# Designing a minibinder against a Lysobacter lectin domain

A tryptophan sits in a loop of the bulb-type lectin domain-containing protein from Lysobacter, its broad ring close to a run of strand residues rich in valine and arginine. This surface is the site for a 79-residue helical minibinder.

Target sequence: MTLAAKHWMRIALFGLWWACMHSAFAQSASKQIAQGTQLWAGEEIYSNNGQYKLSMQHDGNLVFYRVADLRPLWASGTHAAGGHRASFEAYGILTVRDFNDGILWSNASGWPGYFHPGIHWYLTDTGYFVALYQGSAVVRVLGRDPDRR

Starting binder: MTEEEREEKAKELMELFEKAGDDREAQKEIIKKLIDVIDETGDPKLKVNKENLLKVLGFKDSSLKDAFYDVAYVLLDGL

In silico complex, binder last:
Amino acid sequence: MTLAAKHWMRIALFGLWWACMHSAFAQSASKQIAQGTQLWAGEEIYSNNGQYKLSMQHDGNLVFYRVADLRPLWASGTHAAGGHRASFEAYGILTVRDFNDGILWSNASGWPGYFHPGIHWYLTDTGYFVALYQGSAVVRVLGRDPDRR
Amino acid sequence: MTEEEREEKAKELMELFEKAGDDREAQKEIIKKLIDVIDETGDPKLKVNKENLLKVLGFKDSSLKDAFYDVAYVLLDGL
Repeated sequence: MTLAAKHWMRIALFGLWWACMHSAFAQSASKQIAQGTQLWAGEEIYSNNGQYKLSMQHDGNLVFYRVADLRPLWASGTHAAGGHRASFEAYGILTVRDFNDGILWSNASGWPGYFHPGIHWYLTDTGYFVALYQGSAVVRVLGRDPDRR
Repeated sequence: MTEEEREEKAKELMELFEKAGDDREAQKEIIKKLIDVIDETGDPKLKVNKENLLKVLGFKDSSLKDAFYDVAYVLLDGL
């Protein structure tokens, strides 16, 4: 292997490492939950760093957890009401529904709010379950890790 | 307004809001103070938050607690 070949191989490896590091850093950003996502009983969504999760539980509760100690940070409270599916709908509407598609809980009930096609739900690596308008403006906070940094 | 000043004002308003309990008129007054804090920041990212707070104050059955903490956490944590 010539000296020039070793030099080009080091340049290529650095470029790949730099691209992988930047891809991993971008992938460590907030986990966006796509509109239309259905989370069925027994299913979970993790933050990109794996430290937080949203669980649609078999007991019917939708719960946002810190993974390290399973501390509940927020819950829909639908355990006794037969919740079985979380539906991430258009306009930033989130519902918990029963087997008959009846709404048991919604983030939209009880107040006028800002609802727009540009709103998505996120699990952040810093311990938030949050709705953002266009990826930046906070329009709803459901869960927060009180020990976050 | 500095990030530290935002955090301090958010903490003050959160203490007042917790003391207000379920007193809806006290909660509304604290939300009006929160709107004043938003105005003092001059931060255009908080425009939608101010609009939501103003709407919530105008509705009889709105959740003042949810509306307050949606904004208070932004100021406290620098979201």

Every structure here is a prediction, and every effect on binding is computed from those structures rather than measured.

The binder meets the target through its third and fourth helices, the loop between them and its tail. Each mutant is made from, and compared with, the incumbent, the best design so far.

## D77S

Binder D77, in helix 4, hydrogen-bonds to target Y128 and forms salt bridges with R144 and R148. Can serine stand in for it?

Predicted affinity falls steeply, and no reliable complex emerges. Serine is short and neutral, so the arginines probably lose a needed counter-charge.

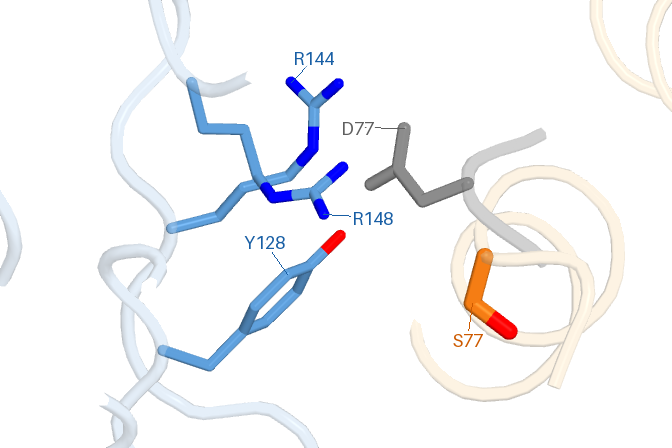
D77S (old side chain gray, new orange) laid onto the incumbent's pose, with target Y128, R144 and R148 in blue. Throughout, dashed lines are the polar contacts of just the one model drawn; the description keeps to bonds found in a majority of the models.

## V48S, S62M and D77Y

Binder V48 grazes target A137 and V139, S62 rests on W111, and D77 pairs with the arginines. What happens with serine, methionine and tyrosine in their respective places?

The mutant comes out far behind in the prediction, with no dependable pose. Losing the charge at 77 could suffice, as the serine mutant suggests, but the other substitutions may contribute.

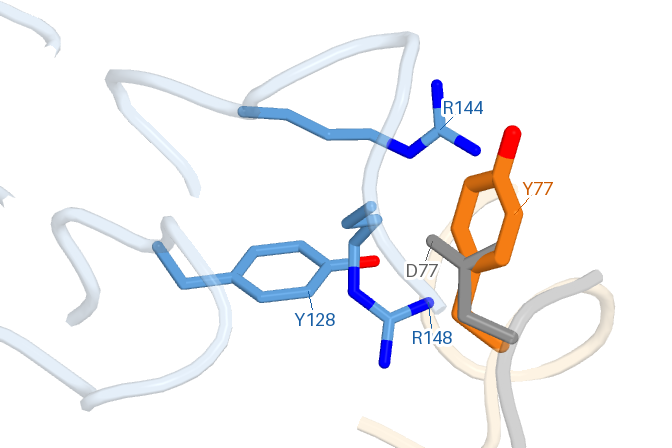
D77Y laid onto the incumbent's pose, beside target Y128, R144 and R148.

## S63K, D66S and L79E

Binder S63 brushes target G110 and W111, D66 forms a salt bridge with R140, and L79 lies against Y128 and V138. How does a mutant with lysine, serine and glutamate at these positions fare?

The combination is predicted to be severely damaging, and its placement is uncertain. Removing a salt bridge and putting a charge on a hydrophobic patch are both plausible causes.

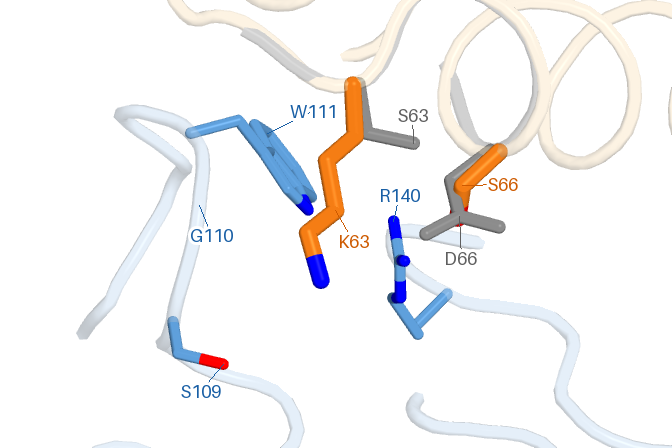
D66S and S63K laid onto the incumbent's pose, near target S109, G110, W111 and R140.

## N49A

In helix 3, binder N49 hydrogen-bonds to the backbone of target V138. What follows if it shrinks to alanine?

Predicted affinity rises sharply, and this mutant becomes the incumbent. Binder A49 and K45 now bond to V138 backbone to backbone, while N52 gains contact with target W111 and the V139 backbone. Binder Y73 loses touch with V141. The small side chain probably lets the helix settle closer to the strand.

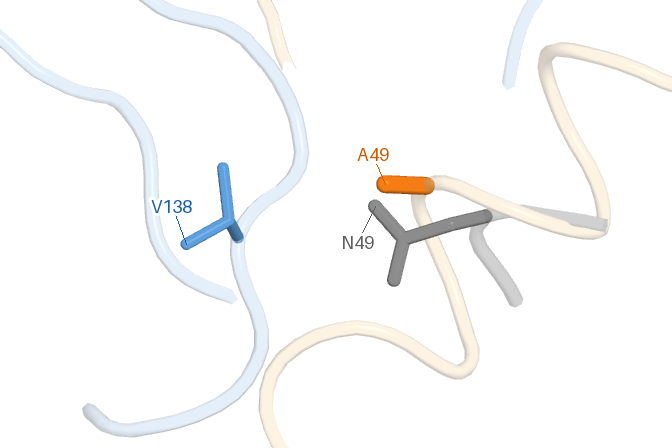
N49A beside target V138.

## N52H

Binder N52 touches target W111 and G113 and hydrogen-bonds to the backbones of Y114 and V139. Can histidine, also a donor and acceptor, do this job?

It falls far behind in the prediction, without a trustworthy pose. The ring is probably too bulky to reproduce the amide's bonding geometry.

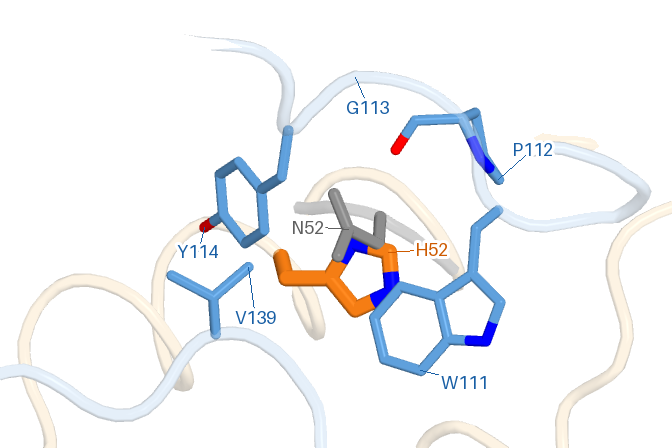
N52H among target W111, P112, G113, Y114 and V139.

## A49Q, F59N and Y69F

Binder A49 bonds to target V138 through its backbone, F59 leans on P112, and Y69 has no lasting target contact. What do glutamine, asparagine and phenylalanine do here?

Predicted affinity drops a long way. Q49 bonds to the V138 backbone, N59 still touches P112, and F69 stays clear. Binder Y73 regains V141, but K45 loses its bond and V48 leaves target Y133 and V139. This resembles a reversal of N49A, implicating bulk at 49 without isolating it.

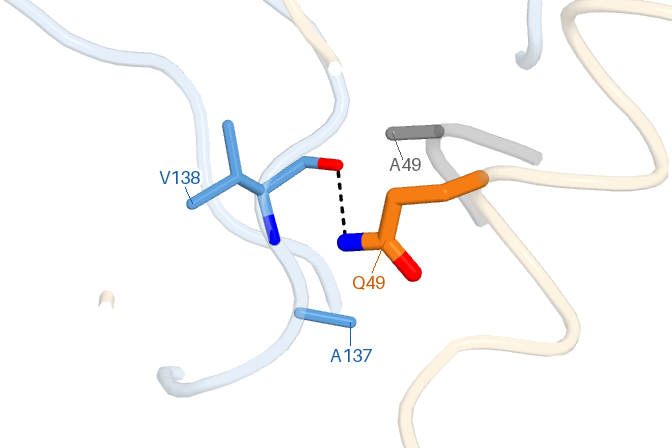
A49Q beside target A137 and V138.

## S63Y

From the connecting loop, binder S63 only skims target W111. What does a tyrosine make of this position?

The substitution is predicted to be advantageous and is carried forward. Y63 lies against target G110 and W111 and hydrogen-bonds to the S109 backbone. Binder K55 and K60 take over from F59 at P112, while D66 and A67 leave W111. Tyrosine likely suits this loop by offering both a flat surface and a hydroxyl.

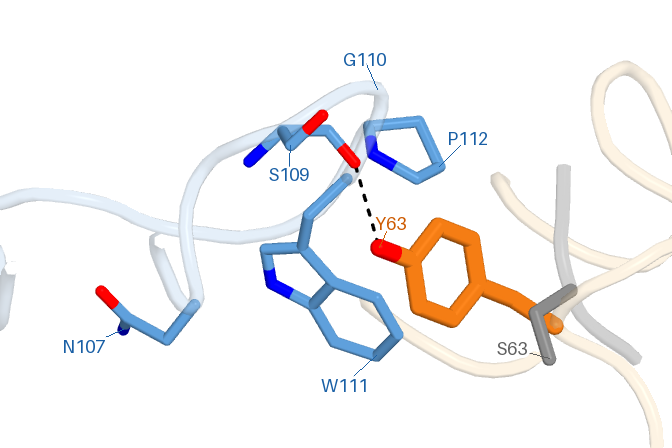
S63Y with target N107, S109, G110, W111 and P112.

## Y73R

Binder Y73, in helix 4, now rests against target Y128, V141 and R144. Would arginine serve?

The prediction puts it far behind, with no convincing complex. It removes an aromatic face and brings positive charge near R144, and either could be costly.

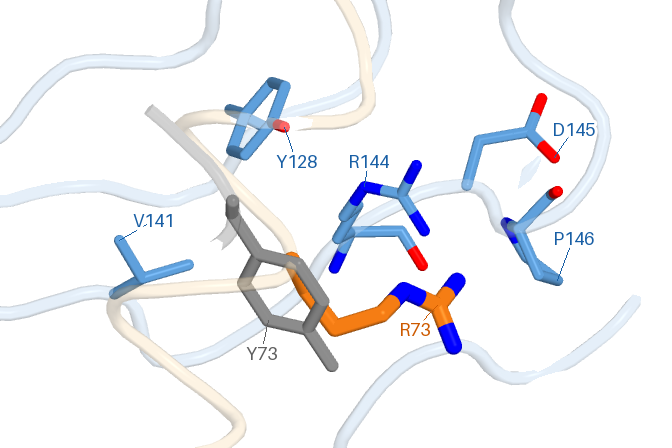
Y73R laid onto the incumbent's pose, near target Y128, V141, R144, D145 and P146.

## V48I

Binder V48 nestles among target Y114, Y133, A137 and V139. Does isoleucine's extra carbon matter?

It is predicted to be tolerated, with essentially no change, so the incumbent stays. I48 keeps the same partners, and binder L79 picks up target V130. The patch apparently accepts either branched side chain.

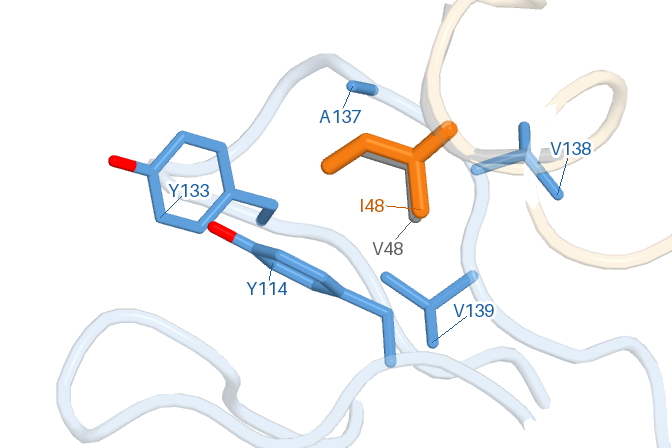
V48I among target Y114, Y133, A137, V138 and V139.

## N52F

Binder N52 still links the backbones of target Y114 and V139, next to W111. How does phenylalanine compare?

Predicted affinity falls heavily, and the binder finds no reliable position. This ring cannot make the amide's hydrogen bonds and, like histidine, may not fit.

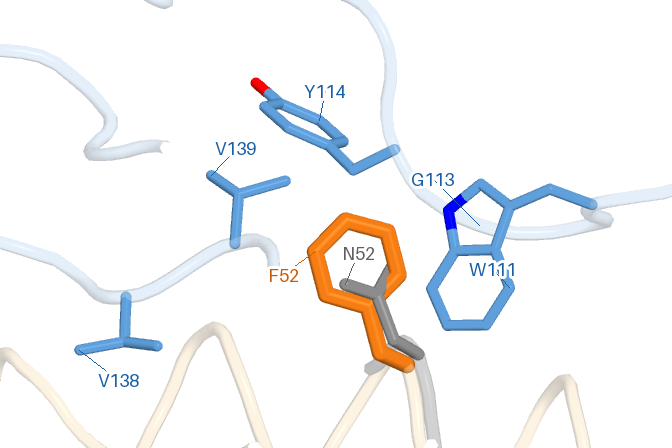
N52F laid onto the incumbent's pose, among target W111, G113, Y114, V138 and V139.

## D70L

Binder D70, in helix 4, forms a salt bridge with target R140 and a hydrogen bond to the V141 backbone. Can leucine, similarly shaped but nonpolar, replace it?

The swap is predicted to be very damaging, leaving the pose unresolved. Leucine can make neither polar interaction, which likely explains the loss.

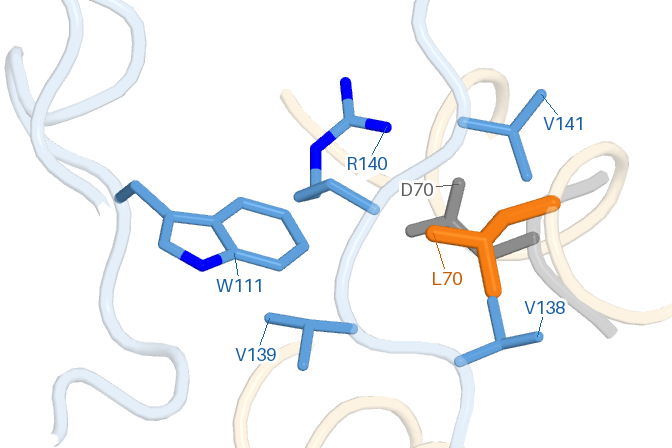
D70L laid onto the incumbent's pose, near target W111 and V138 through V141.

## V48I, E51D and Y73W

Binder V48 occupies its hydrophobic patch, E51 grazes target Y114, and Y73 lies on Y128, V141 and R144. What comes of isoleucine, aspartate and tryptophan together?

This mutant comes out ahead in the prediction, and all three substitutions enter the incumbent. I48 keeps its partners, D51 makes no steady contact, and binder D66 eases off R140. W73 retains the tyrosine's contacts and adds a hydrogen bond from its backbone to target Y128. Since V48I alone changes little, the larger ring is a plausible contributor, but its effect cannot be separated from the others.

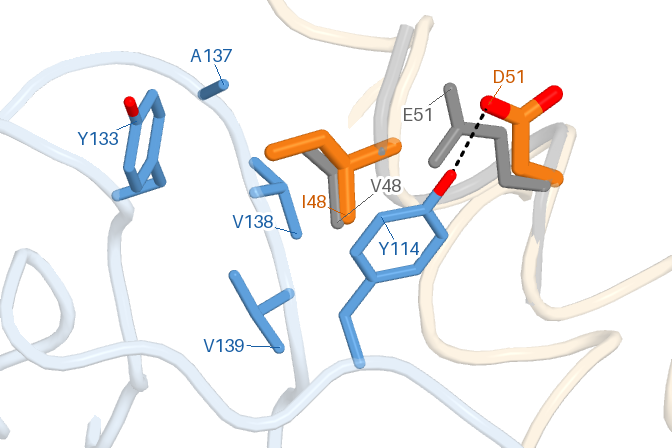
V48I and E51D, with target Y114, Y133, A137, V138 and V139.

## D70Y

Binder D70 holds target R140 and the V141 backbone. What if tyrosine takes its place?

Predicted affinity falls sharply. Y70 spreads over target W111 and V138 through V141 and bonds to the V139 backbone, but the salt bridge is gone. Binder N52 and Y63 lose their bonds to Y114 and S109, and K60 leaves P112. The ring seems to win contacts by displacing its neighbors.

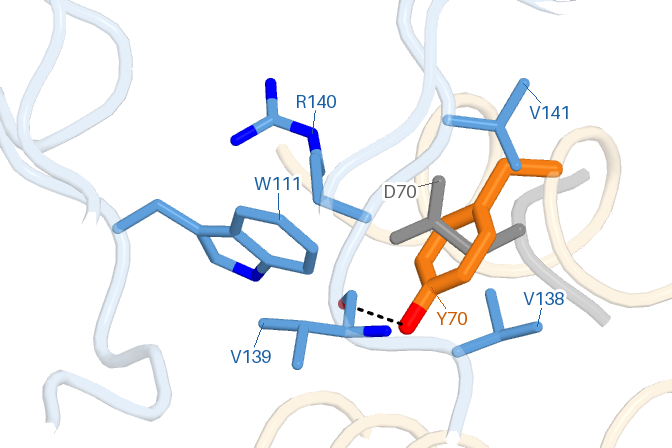
D70Y against target W111 and V138 through V141.

## D70Q

Glutamine is polar but neutral. Can it take over binder D70's dealings with target R140 and V141?

It comes out behind in the prediction, though less severely than leucine or tyrosine. Q70 keeps the V141 backbone bond and touches W111 and R140, but the salt bridge disappears, as does binder G78's bond to target Y128. The surviving hydrogen bond may soften the loss.

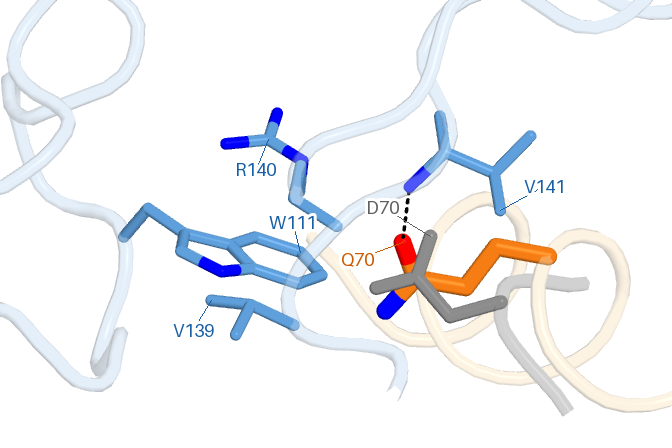
D70Q near target W111, V139, R140 and V141.

## L79R

The binder's terminal L79 covers target Y128, L132 and V138, and its backbone bonds to R148. How does arginine do here?

The substitution is predicted to be damaging. R79 makes no lasting contact, and binder G78 loses its bond to Y128. A positive charge probably suits neither the hydrophobic patch nor the nearby target arginines.

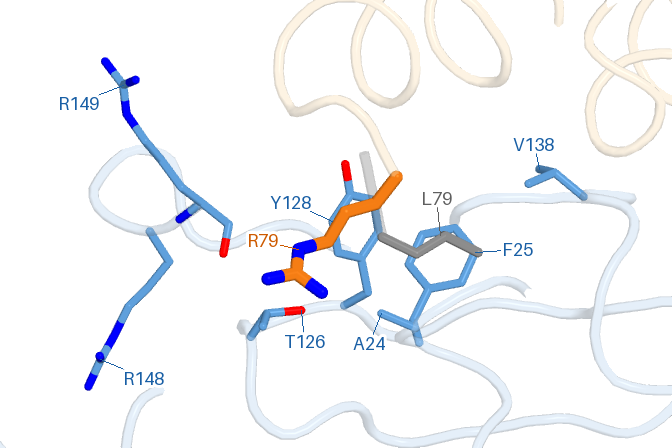
L79R with target A24, F25, T126, Y128, V138, R148 and R149.

## D66Y

Binder D66 now makes only glancing contact with target R140. What does tyrosine bring?

The mutant lands far behind in the prediction, although Y66 lies against both target W111 and R140. The contacts do not explain this, though the lost negative charge near R140 may matter.

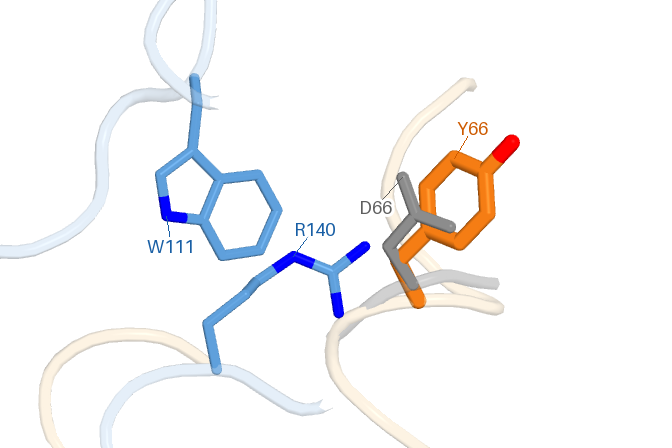
D66Y beside target W111 and R140.

## K60Q

Binder K60, in the loop, rests on target G110 and P112. Does trading it for glutamine make a difference?

Predicted affinity holds about level, and the incumbent keeps its lysine. Q60 touches P112 and bonds to the G110 backbone, while binder D66 returns to R140. The positive charge appears dispensable.

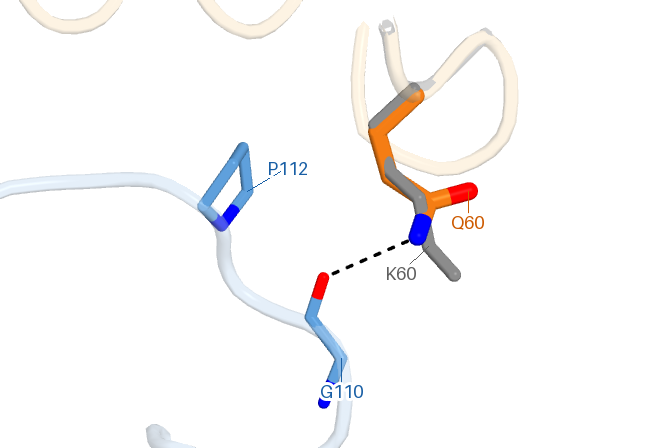
K60Q beside target G110 and P112.

## D70E

Glutamate keeps binder D70's charge and adds a methylene. Can it engage target R140 and the V141 backbone in the same way?

It is predicted to be highly damaging, with no credible pose. Charge alone is evidently insufficient, and aspartate's short reach probably matters too. Why the equally long glutamine suffers less remains unexplained.

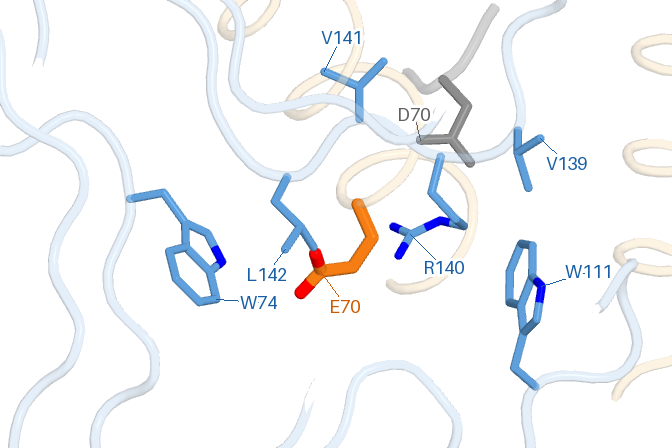
D70E laid onto the incumbent's pose, near target W74, W111, V139, R140, V141 and L142.

## The resulting design

The best design carries V48I, N49A, E51D, S63Y and Y73W. It comes out far ahead of the start in the prediction, with a confidently modelled interface.

Final binder: MTEEEREEKAKELMELFEKAGDDREAQKEIIKKLIDVIDETGDPKLKIAKDNLLKVLGFKDSYLKDAFYDVAWVLLDGL

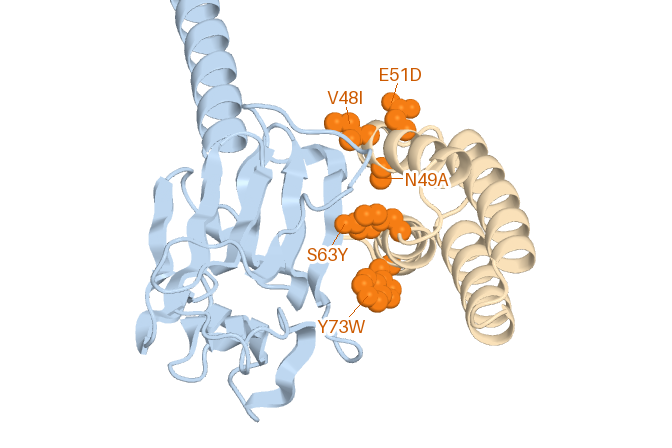
The whole complex, target pale blue and binder pale orange, with side chains that differ from the start as orange spheres.

## What this target wants

Along helix 3, the predictions favor a close approach to the target strand: alanine at binder position 49 beside V138, valine or isoleucine at 48, and asparagine at 52 for backbone hydrogen bonds. In the loop, they favor tyrosine at 63 against target W111, while 60 accepts lysine or glutamine.

Along helix 4 and the tail, they favor aspartate at 70 for target R140 and V141, and aspartate at 77 for Y128, R144 and R148. An aromatic ring at 73 and leucine at 79 cover the surface around target Y128.

The predictions argue against rings at binder positions 52 and 66, arginine at 73 or 79, loss of the charge at 77, and every replacement tried at 70, even glutamate. Here, a side chain that touches more of the target does not necessarily raise predicted affinity.